A surface that mixes opposite charges with exposed hydrophobic groups poses a difficult chemical problem, because a binder that covers the nonpolar parts also strips water from the charges beside them and must offer something in return. The site considered here, on the biotin carboxyl carrier protein of acetyl-CoA carboxylase from the Bacteroidota/Chlorobiota group, is such a surface, and the binder is an antibody Fv. All structures and binding outcomes below are predictions, with no experimental measurement behind them.

Target sequence: MEEKAKKPRFKSITVDETTYKTYTTKKFDERKPWEPDNPFKMVTFIPGTILKIFVKEGQEVKKGDTLLILEAMKMENEILAEINAKVKKIHAKVGDKIPKDYLFIEFE

Starting Fv: VH: QVQLVQSGAEVKKPGASVKVSCKASGYTFTDYAINWVRQAPGQGLEWMGEIIHPDDNTYYDEKFQGRVTMTRDTSISTAYMELSRLRSDDTAVYYCARTNYPRREGMDYWGQGTTVTVSS VL: DIQMTQSPSFLSASVGDRVTITCRASQSVLSYLAWYQQKPEKAPKRLIYKASTLQSGVPSRFSGSGSGTEFTLTISSLQPEDFATYYCQQYKGTTGTFGQGTKLEIK

Predicted starting complex, target first:
Amino acid sequence: MEEKAKKPRFKSITVDETTYKTYTTKKFDERKPWEPDNPFKMVTFIPGTILKIFVKEGQEVKKGDTLLILEAMKMENEILAEINAKVKKIHAKVGDKIPKDYLFIEFE
Amino acid sequence: QVQLVQSGAEVKKPGASVKVSCKASGYTFTDYAINWVRQAPGQGLEWMGEIIHPDDNTYYDEKFQGRVTMTRDTSISTAYMELSRLRSDDTAVYYCARTNYPRREGMDYWGQGTTVTVSS
Amino acid sequence: DIQMTQSPSFLSASVGDRVTITCRASQSVLSYLAWYQQKPEKAPKRLIYKASTLQSGVPSRFSGSGSGTEFTLTISSLQPEDFATYYCQQYKGTTGTFGQGTKLEIK
């Protein structure tokens, strides 16, 4: 069994990679304080529709595993796990139209 | 040892429905999606759709939308595919096959196939 | 929809030959591609997944390569038991589309 990501085991590059994407998409959203990305709490950065979910609660995932597909801007976007972790809670269902900044998966 | 055992051959008339079963053993049934693939005589493989956890979400090829229903009963580790309003070009061997999610490694184990013949 | 085109549709070769089968996707499927072997009146058998990972128990003469839109299955030294039809399948996104198949005959 791969080790759990129970603390910042992942390199800052992985977090920075996610954070860098967040920065480029969040530049015009000045309504709330900037927060660093939390790979244990995944939020949407664009609105979209959940097309397919590949995981269930309690499931172990590895970095790079596909969690779900989000349709945004008429494109299917694969949302990947950024760490090795266990799925704690899935807050979204197939067919949901999800706004920006929605918490859709939590890990533990 | 992983096994997918399908129900027996069926002969149907046009306009009828058929329901094929696929009983799984040797693994945790709810860790895998079940795909359905058919093959008409002398033809290639044609993906029909799949059913996955946790909410038994289904995904169908557009060709079968409105005629196919995929379900499963996890208490007996069995998946089902029902095809309605049958016509002669639905004559085929129908396979079930499993896919590991979230690893996404294609279809590693297949059932033996179920021959469905649609004839007047 | 992602369409898969295999070539050739039909191939005749001798024992010992190197055989190459190609699969082309209408749009990128990244590495979400599998190869299957099917013998007459049998269910397909997975040979390769994720474009290039060899299924356990499959002989090492089989290999897969490619990513994106172009993929290749290679049999380095054809054996009599390799007479079969071969299919590629993309499984990116919400559907799982097969190529039309390549029937391999042994001379």

Binder residues carry the prefix H: or L: for the heavy or light chain, target residues carry none, and numbering is sequential along each chain. Each step alters the template, the best design up to that point.

The first step, H:Asp31Tyr, replaces a CDR-H1 carboxylate that forms a salt bridge with Lys56 in a target loop. Computed binding goes down sharply. The variant cannot be placed reliably on the target, but a neutral ring cannot keep the ion pair, which is the likely cost.

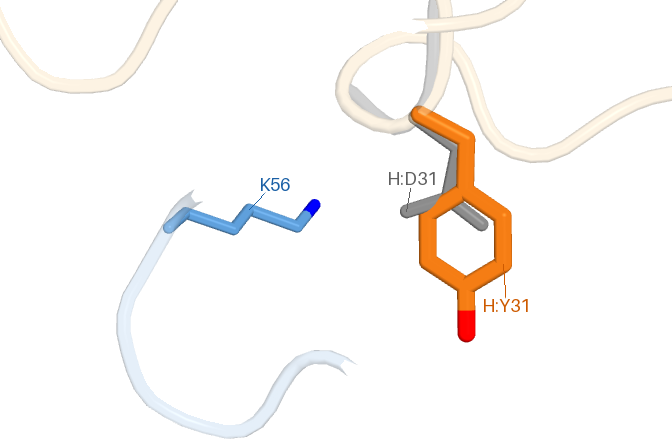
H:Asp31Tyr is laid onto the earlier pose beside Lys56, with the old side chain gray, the new one orange and the target residue blue. Throughout, dashed lines are the polar contacts of just the one model drawn; some don't hold up in repeat predictions, and the text doesn't count them.

In CDR-L1, L:Leu30Phe enlarges a side chain that only grazes Glu78. The result is a large predicted loss. No dependable bound structure emerges, and so slight an original contact explains little, although a rigid nonpolar ring may fit poorly beside a carboxylate.

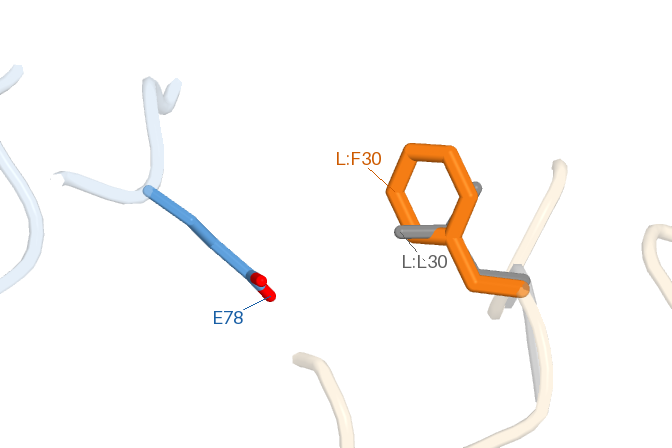
L:Leu30Phe is superimposed on the earlier pose, near Glu78.

Nearby, L:Tyr32Asn removes a phenol that hydrogen-bonds to Thr66 and rests against Glu78. Computed binding is essentially unchanged, and the template keeps its tyrosine. The asparagine hardly reaches Glu78, but H:Tyr101 gains packing and a hydrogen bond with Lys52, and H:Arg103 meets Lys62, which may compensate.

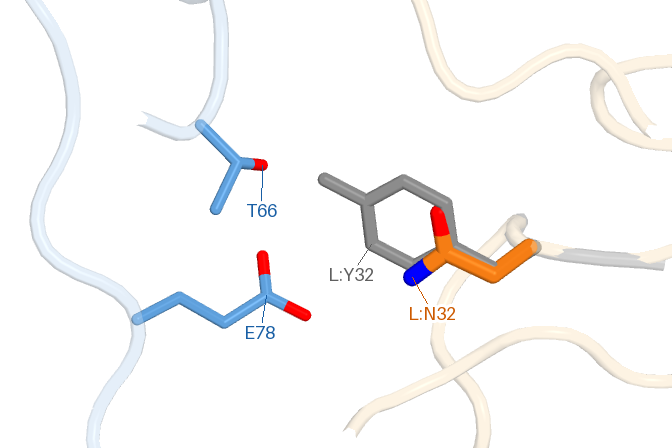
L:Tyr32Asn is shown with Thr66 and Glu78.

H:Tyr101Phe deletes the hydroxyl of a CDR-H3 residue that lies against Phe54 and hydrogen-bonds through its backbone to Gln59. The variant is far inferior by the score, and its placement is uncertain. Neither original contact obviously needs the hydroxyl, though the bond to Lys52 seen in the preceding variant suggests a role for a polar tip.

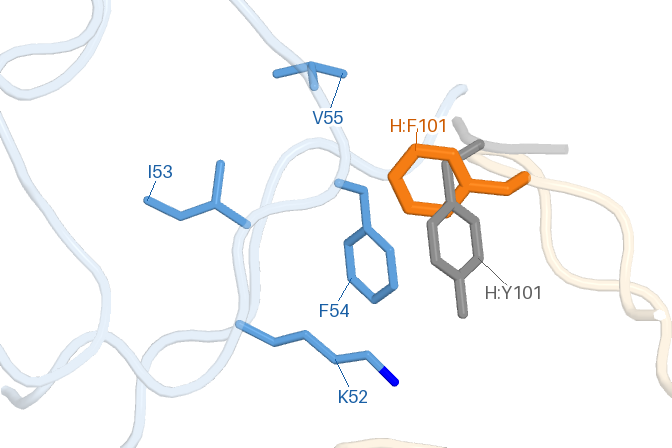
H:Tyr101Phe appears with Lys52, Ile53, Phe54 and Val55.

H:Tyr101Trp puts a larger ring at the same contact with Phe54 and Gln59. Computed binding goes down, though less steeply, again without a trustworthy model of the complex. Aromatic character alone appears insufficient, and the indole NH may be a partial stand-in for the hydroxyl.

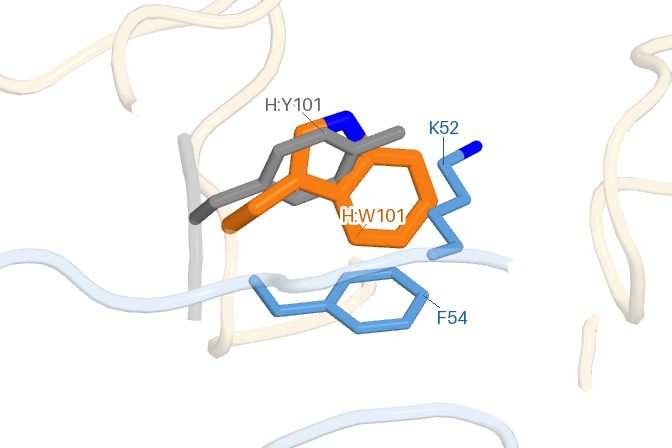
H:Tyr101Trp is drawn beside Lys52 and Phe54.

The adjacent substitution, H:Pro102Lys, replaces a proline nestled against Val55, Gln59 and Asp65. A large predicted loss follows, with no well-defined binding geometry. Although lysine could in principle pair with Asp65, the compact proline probably matters more, both filling this space and restraining CDR-H3.

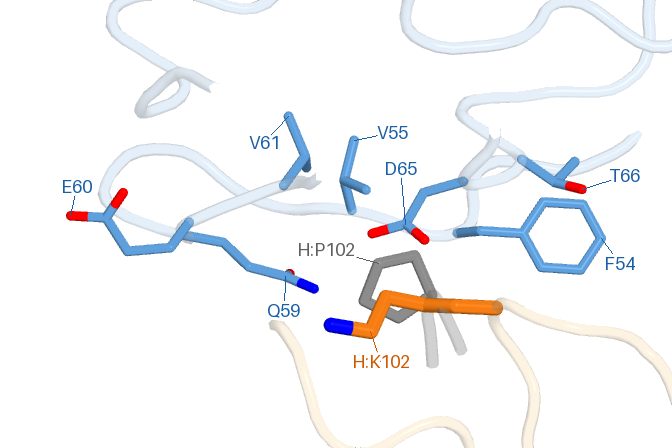
H:Pro102Lys is shown among target residues including Val55, Gln59, Glu60 and Asp65.

In CDR-H2, H:Pro54Ile exchanges a proline that makes only glancing contact with Val55 and Lys56. The variant is superior by the score and becomes the template. Isoleucine lies along Ile53, Phe54, Val55 and Lys56, while H:Tyr101 engages Lys52 and H:Asn57 leaves Val94. Either the added packing or the release of proline's backbone constraint could be responsible.

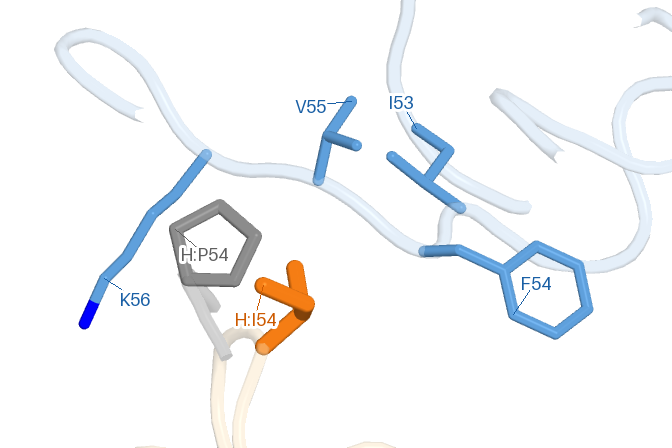
H:Pro54Ile appears alongside Ile53, Phe54, Val55 and Lys56.

H:Tyr59Arg alters a CDR-H2 residue that hydrogen-bonds to the Leu51 backbone and leans on Lys52. Computed binding falls steeply. The new contacts cannot be assigned with confidence, but the substitution plausibly sacrifices both interactions while bringing a positive charge close to the lysine.

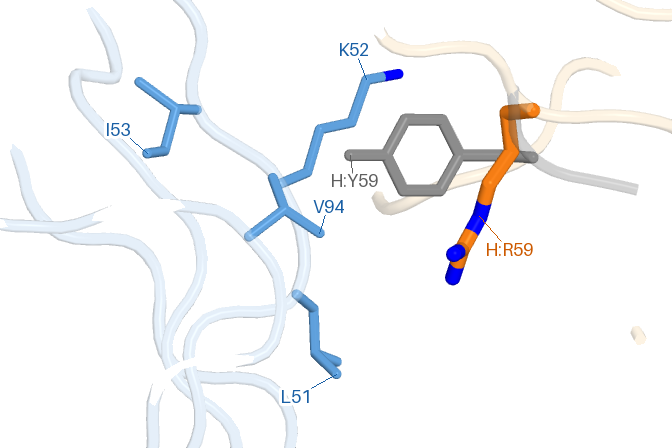
H:Tyr59Arg is drawn with Leu51, Lys52, Ile53 and Val94.

L:Leu30Lys returns to the leucine at the fringe of Glu78. It brings a large predicted gain and joins H:Pro54Ile in the template. The lysine forms a salt bridge with Glu78, and L:Tyr32 adds a hydrogen bond to the same residue. Comparison with phenylalanine suggests that this position rewards a flexible, complementary charge over hydrophobic bulk.

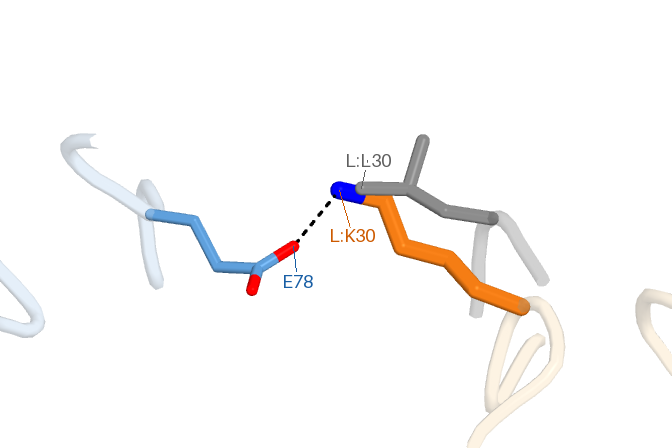
L:Leu30Lys is shown beside Glu78.

H:Asp31Thr exchanges the salt-bridge partner of Lys56 for a small, neutral polar residue. The variant is inferior by the score, and the threonine makes no persistent contact with the target. Since small and large replacements both fare poorly, the missing charge is the likely common cause.

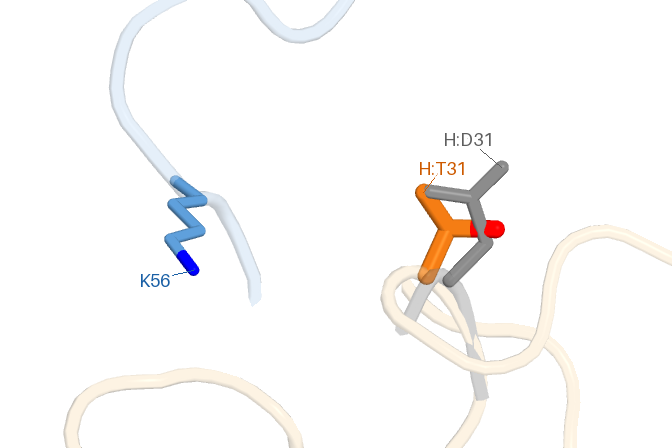
H:Asp31Thr appears with Lys56.

H:Glu50Asn shortens and neutralizes the CDR-H2 residue that pairs with Lys52. Computed binding goes down. The asparagine finds no stable partner, H:Asp31 loses its salt bridge, and H:Ile54 withdraws from Ile53 and Lys56. H:His53 gains hydrogen bonds to Gln59 and the Phe54 backbone, but H:Arg72 approaches the like-charged Lys56. The glutamate thus seems to help hold the wider interface in register.

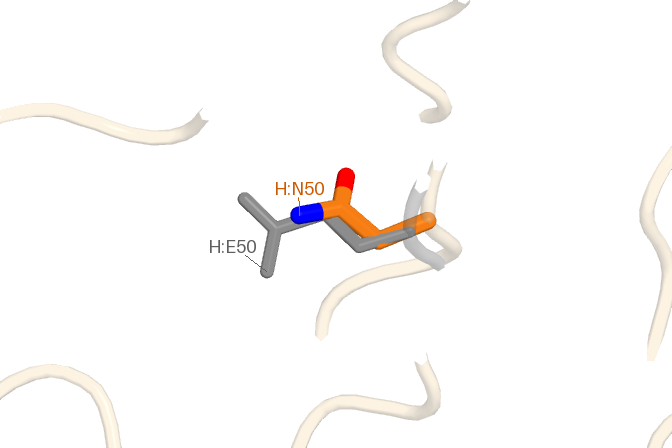
H:Glu50Asn is shown with the old binder laid onto the new pose and no target residue near enough to draw.

In CDR-H3, H:Arg104Lys conserves the charge of a residue that covers Phe54 and Thr66, hydrogen-bonds to Thr66 and pairs with Glu78. The outcome is a predicted loss. Lysine retains the Phe54 contact and the salt bridge but loses Thr66, which suggests that the broad guanidinium group supplies more than charge.

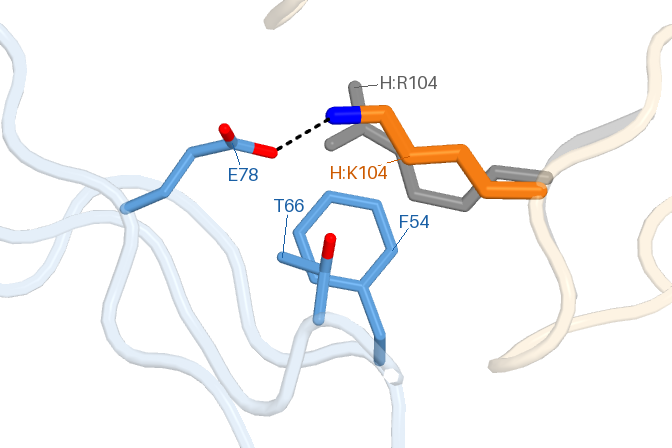
H:Arg104Lys is drawn with Phe54, Thr66 and Glu78.

The converse exchange in CDR-L3, L:Lys92Arg, affects a residue that merely brushes Ile69. The variant is equivalent by the score and is not carried forward. Arginine hydrogen-bonds to the Glu76 backbone and lies against Glu78 in a salt bridge, while H:Arg104 and L:Tyr32 lose their polar bonds to Glu78. That carboxylate apparently just trades partners.

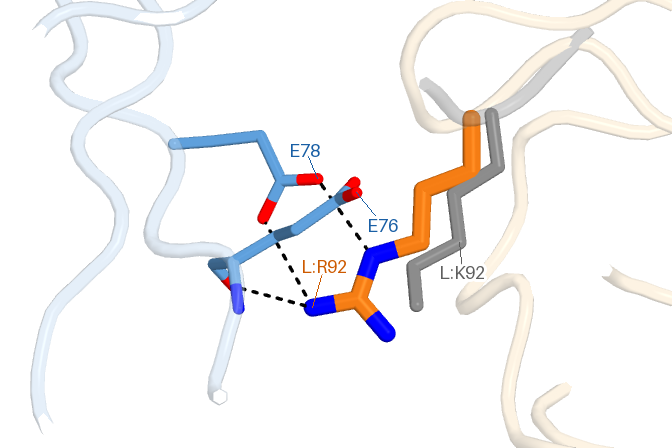
L:Lys92Arg appears beside Glu76 and Glu78.

H:Ile54Gly removes the side chain that spans Ile53 to Lys56. Computed binding holds about level, and isoleucine stays in the template. Glycine keeps only a marginal contact with Lys56, so the earlier predicted gain here may owe more to removing proline than to hydrophobic packing.

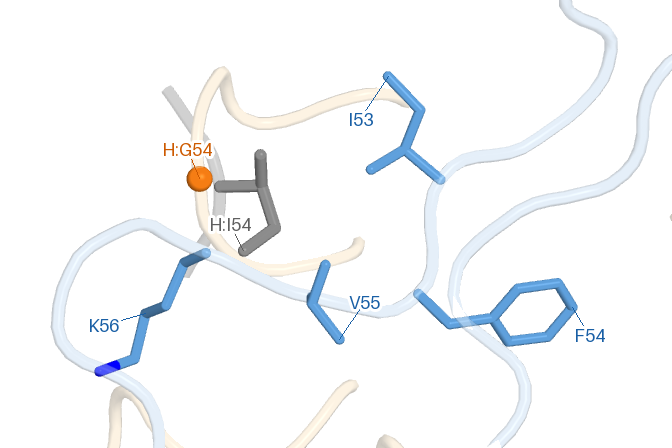
H:Ile54Gly is shown with Ile53, Phe54, Val55 and Lys56.

H:Tyr101Glu replaces a tyrosine that now both touches and hydrogen-bonds to Lys52, in addition to its contacts with Phe54 and Gln59. The variant is inferior by the score. Glutamate pairs with Lys52 and still meets Phe54, and H:His53 and H:Pro102 gain contacts. However, the backbone bonds from this position to Gln59 and from L:Gly93 to Lys52 disappear, as does the contact of H:Ile54 with Ile53. The position seems to need tyrosine's ring and hydroxyl together.

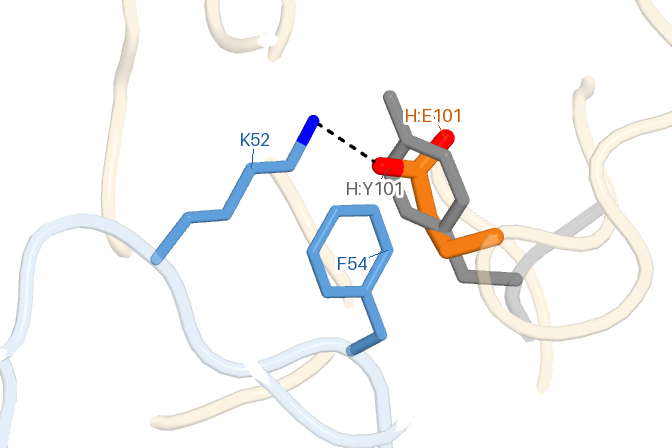
H:Tyr101Glu is drawn with Lys52 and Phe54.

L:Thr94Ser takes a methyl group from a CDR-L3 residue that sits against Lys52. Computed binding goes down sharply. Serine hydrogen-bonds to Glu76 and, through its backbone, to both Lys52 and Glu76, but the packing is lost along with the L:Gly93 bond to Lys52. The branched threonine may shape the loop around that lysine in a way the new bonds cannot replace.

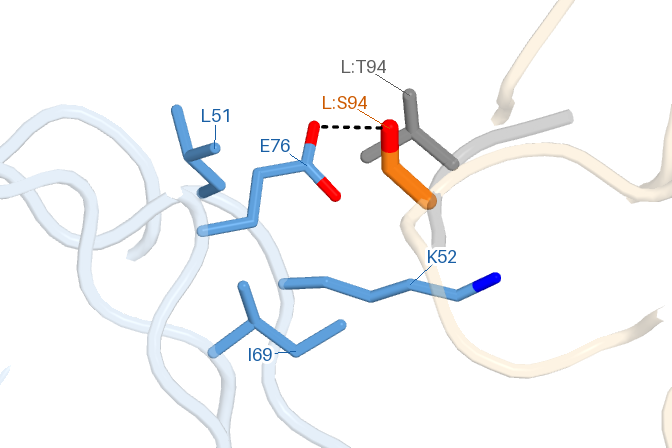
L:Thr94Ser appears with Leu51, Lys52, Ile69 and Glu76.

The best design overall carries H:Pro54Ile and L:Leu30Lys. It is far superior to the starting Fv by the score, and its interface is modelled with moderate confidence.

Final Fv: VH: QVQLVQSGAEVKKPGASVKVSCKASGYTFTDYAINWVRQAPGQGLEWMGEIIHIDDNTYYDEKFQGRVTMTRDTSISTAYMELSRLRSDDTAVYYCARTNYPRREGMDYWGQGTTVTVSS VL: DIQMTQSPSFLSASVGDRVTITCRASQSVKSYLAWYQQKPEKAPKRLIYKASTLQSGVPSRFSGSGSGTEFTLTISSLQPEDFATYYCQQYKGTTGTFGQGTKLEIK

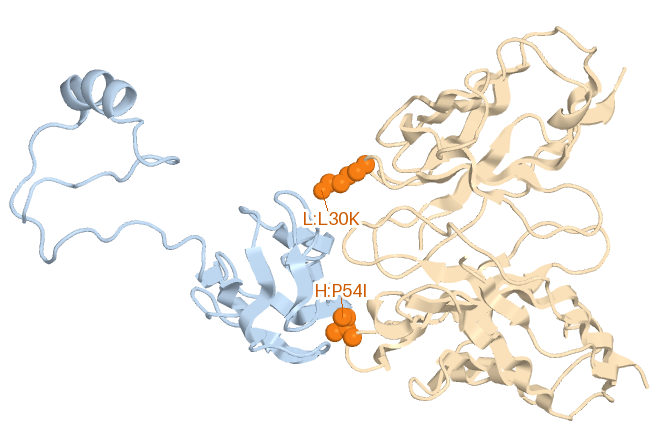
The final complex is shown with the target pale blue, the binder pale orange and the side chains that differ from the start as orange spheres.

The predictions favor a binder that answers this target's charges in place, with H:Asp31 for Lys56, H:Glu50 for Lys52, and L:Lys30 and H:Arg104 for Glu78, the arginine also reaching Thr66. They favor enclosing Lys52 with side chains that combine packing surface and a hydroxyl, namely H:Tyr59, H:Tyr101 and L:Thr94. Proline is preferred to lysine at H:102, whereas H:54 appears better without proline, and L:32 and L:92 tolerate the alternatives tried. The models discourage neutralizing the acidic partners, placing aromatic bulk at L:30 or a positive charge at H:59, and assuming that conservative exchanges are safe. Additional polar bonds bring no predicted gain where they displace existing contacts around Lys52 or Glu78.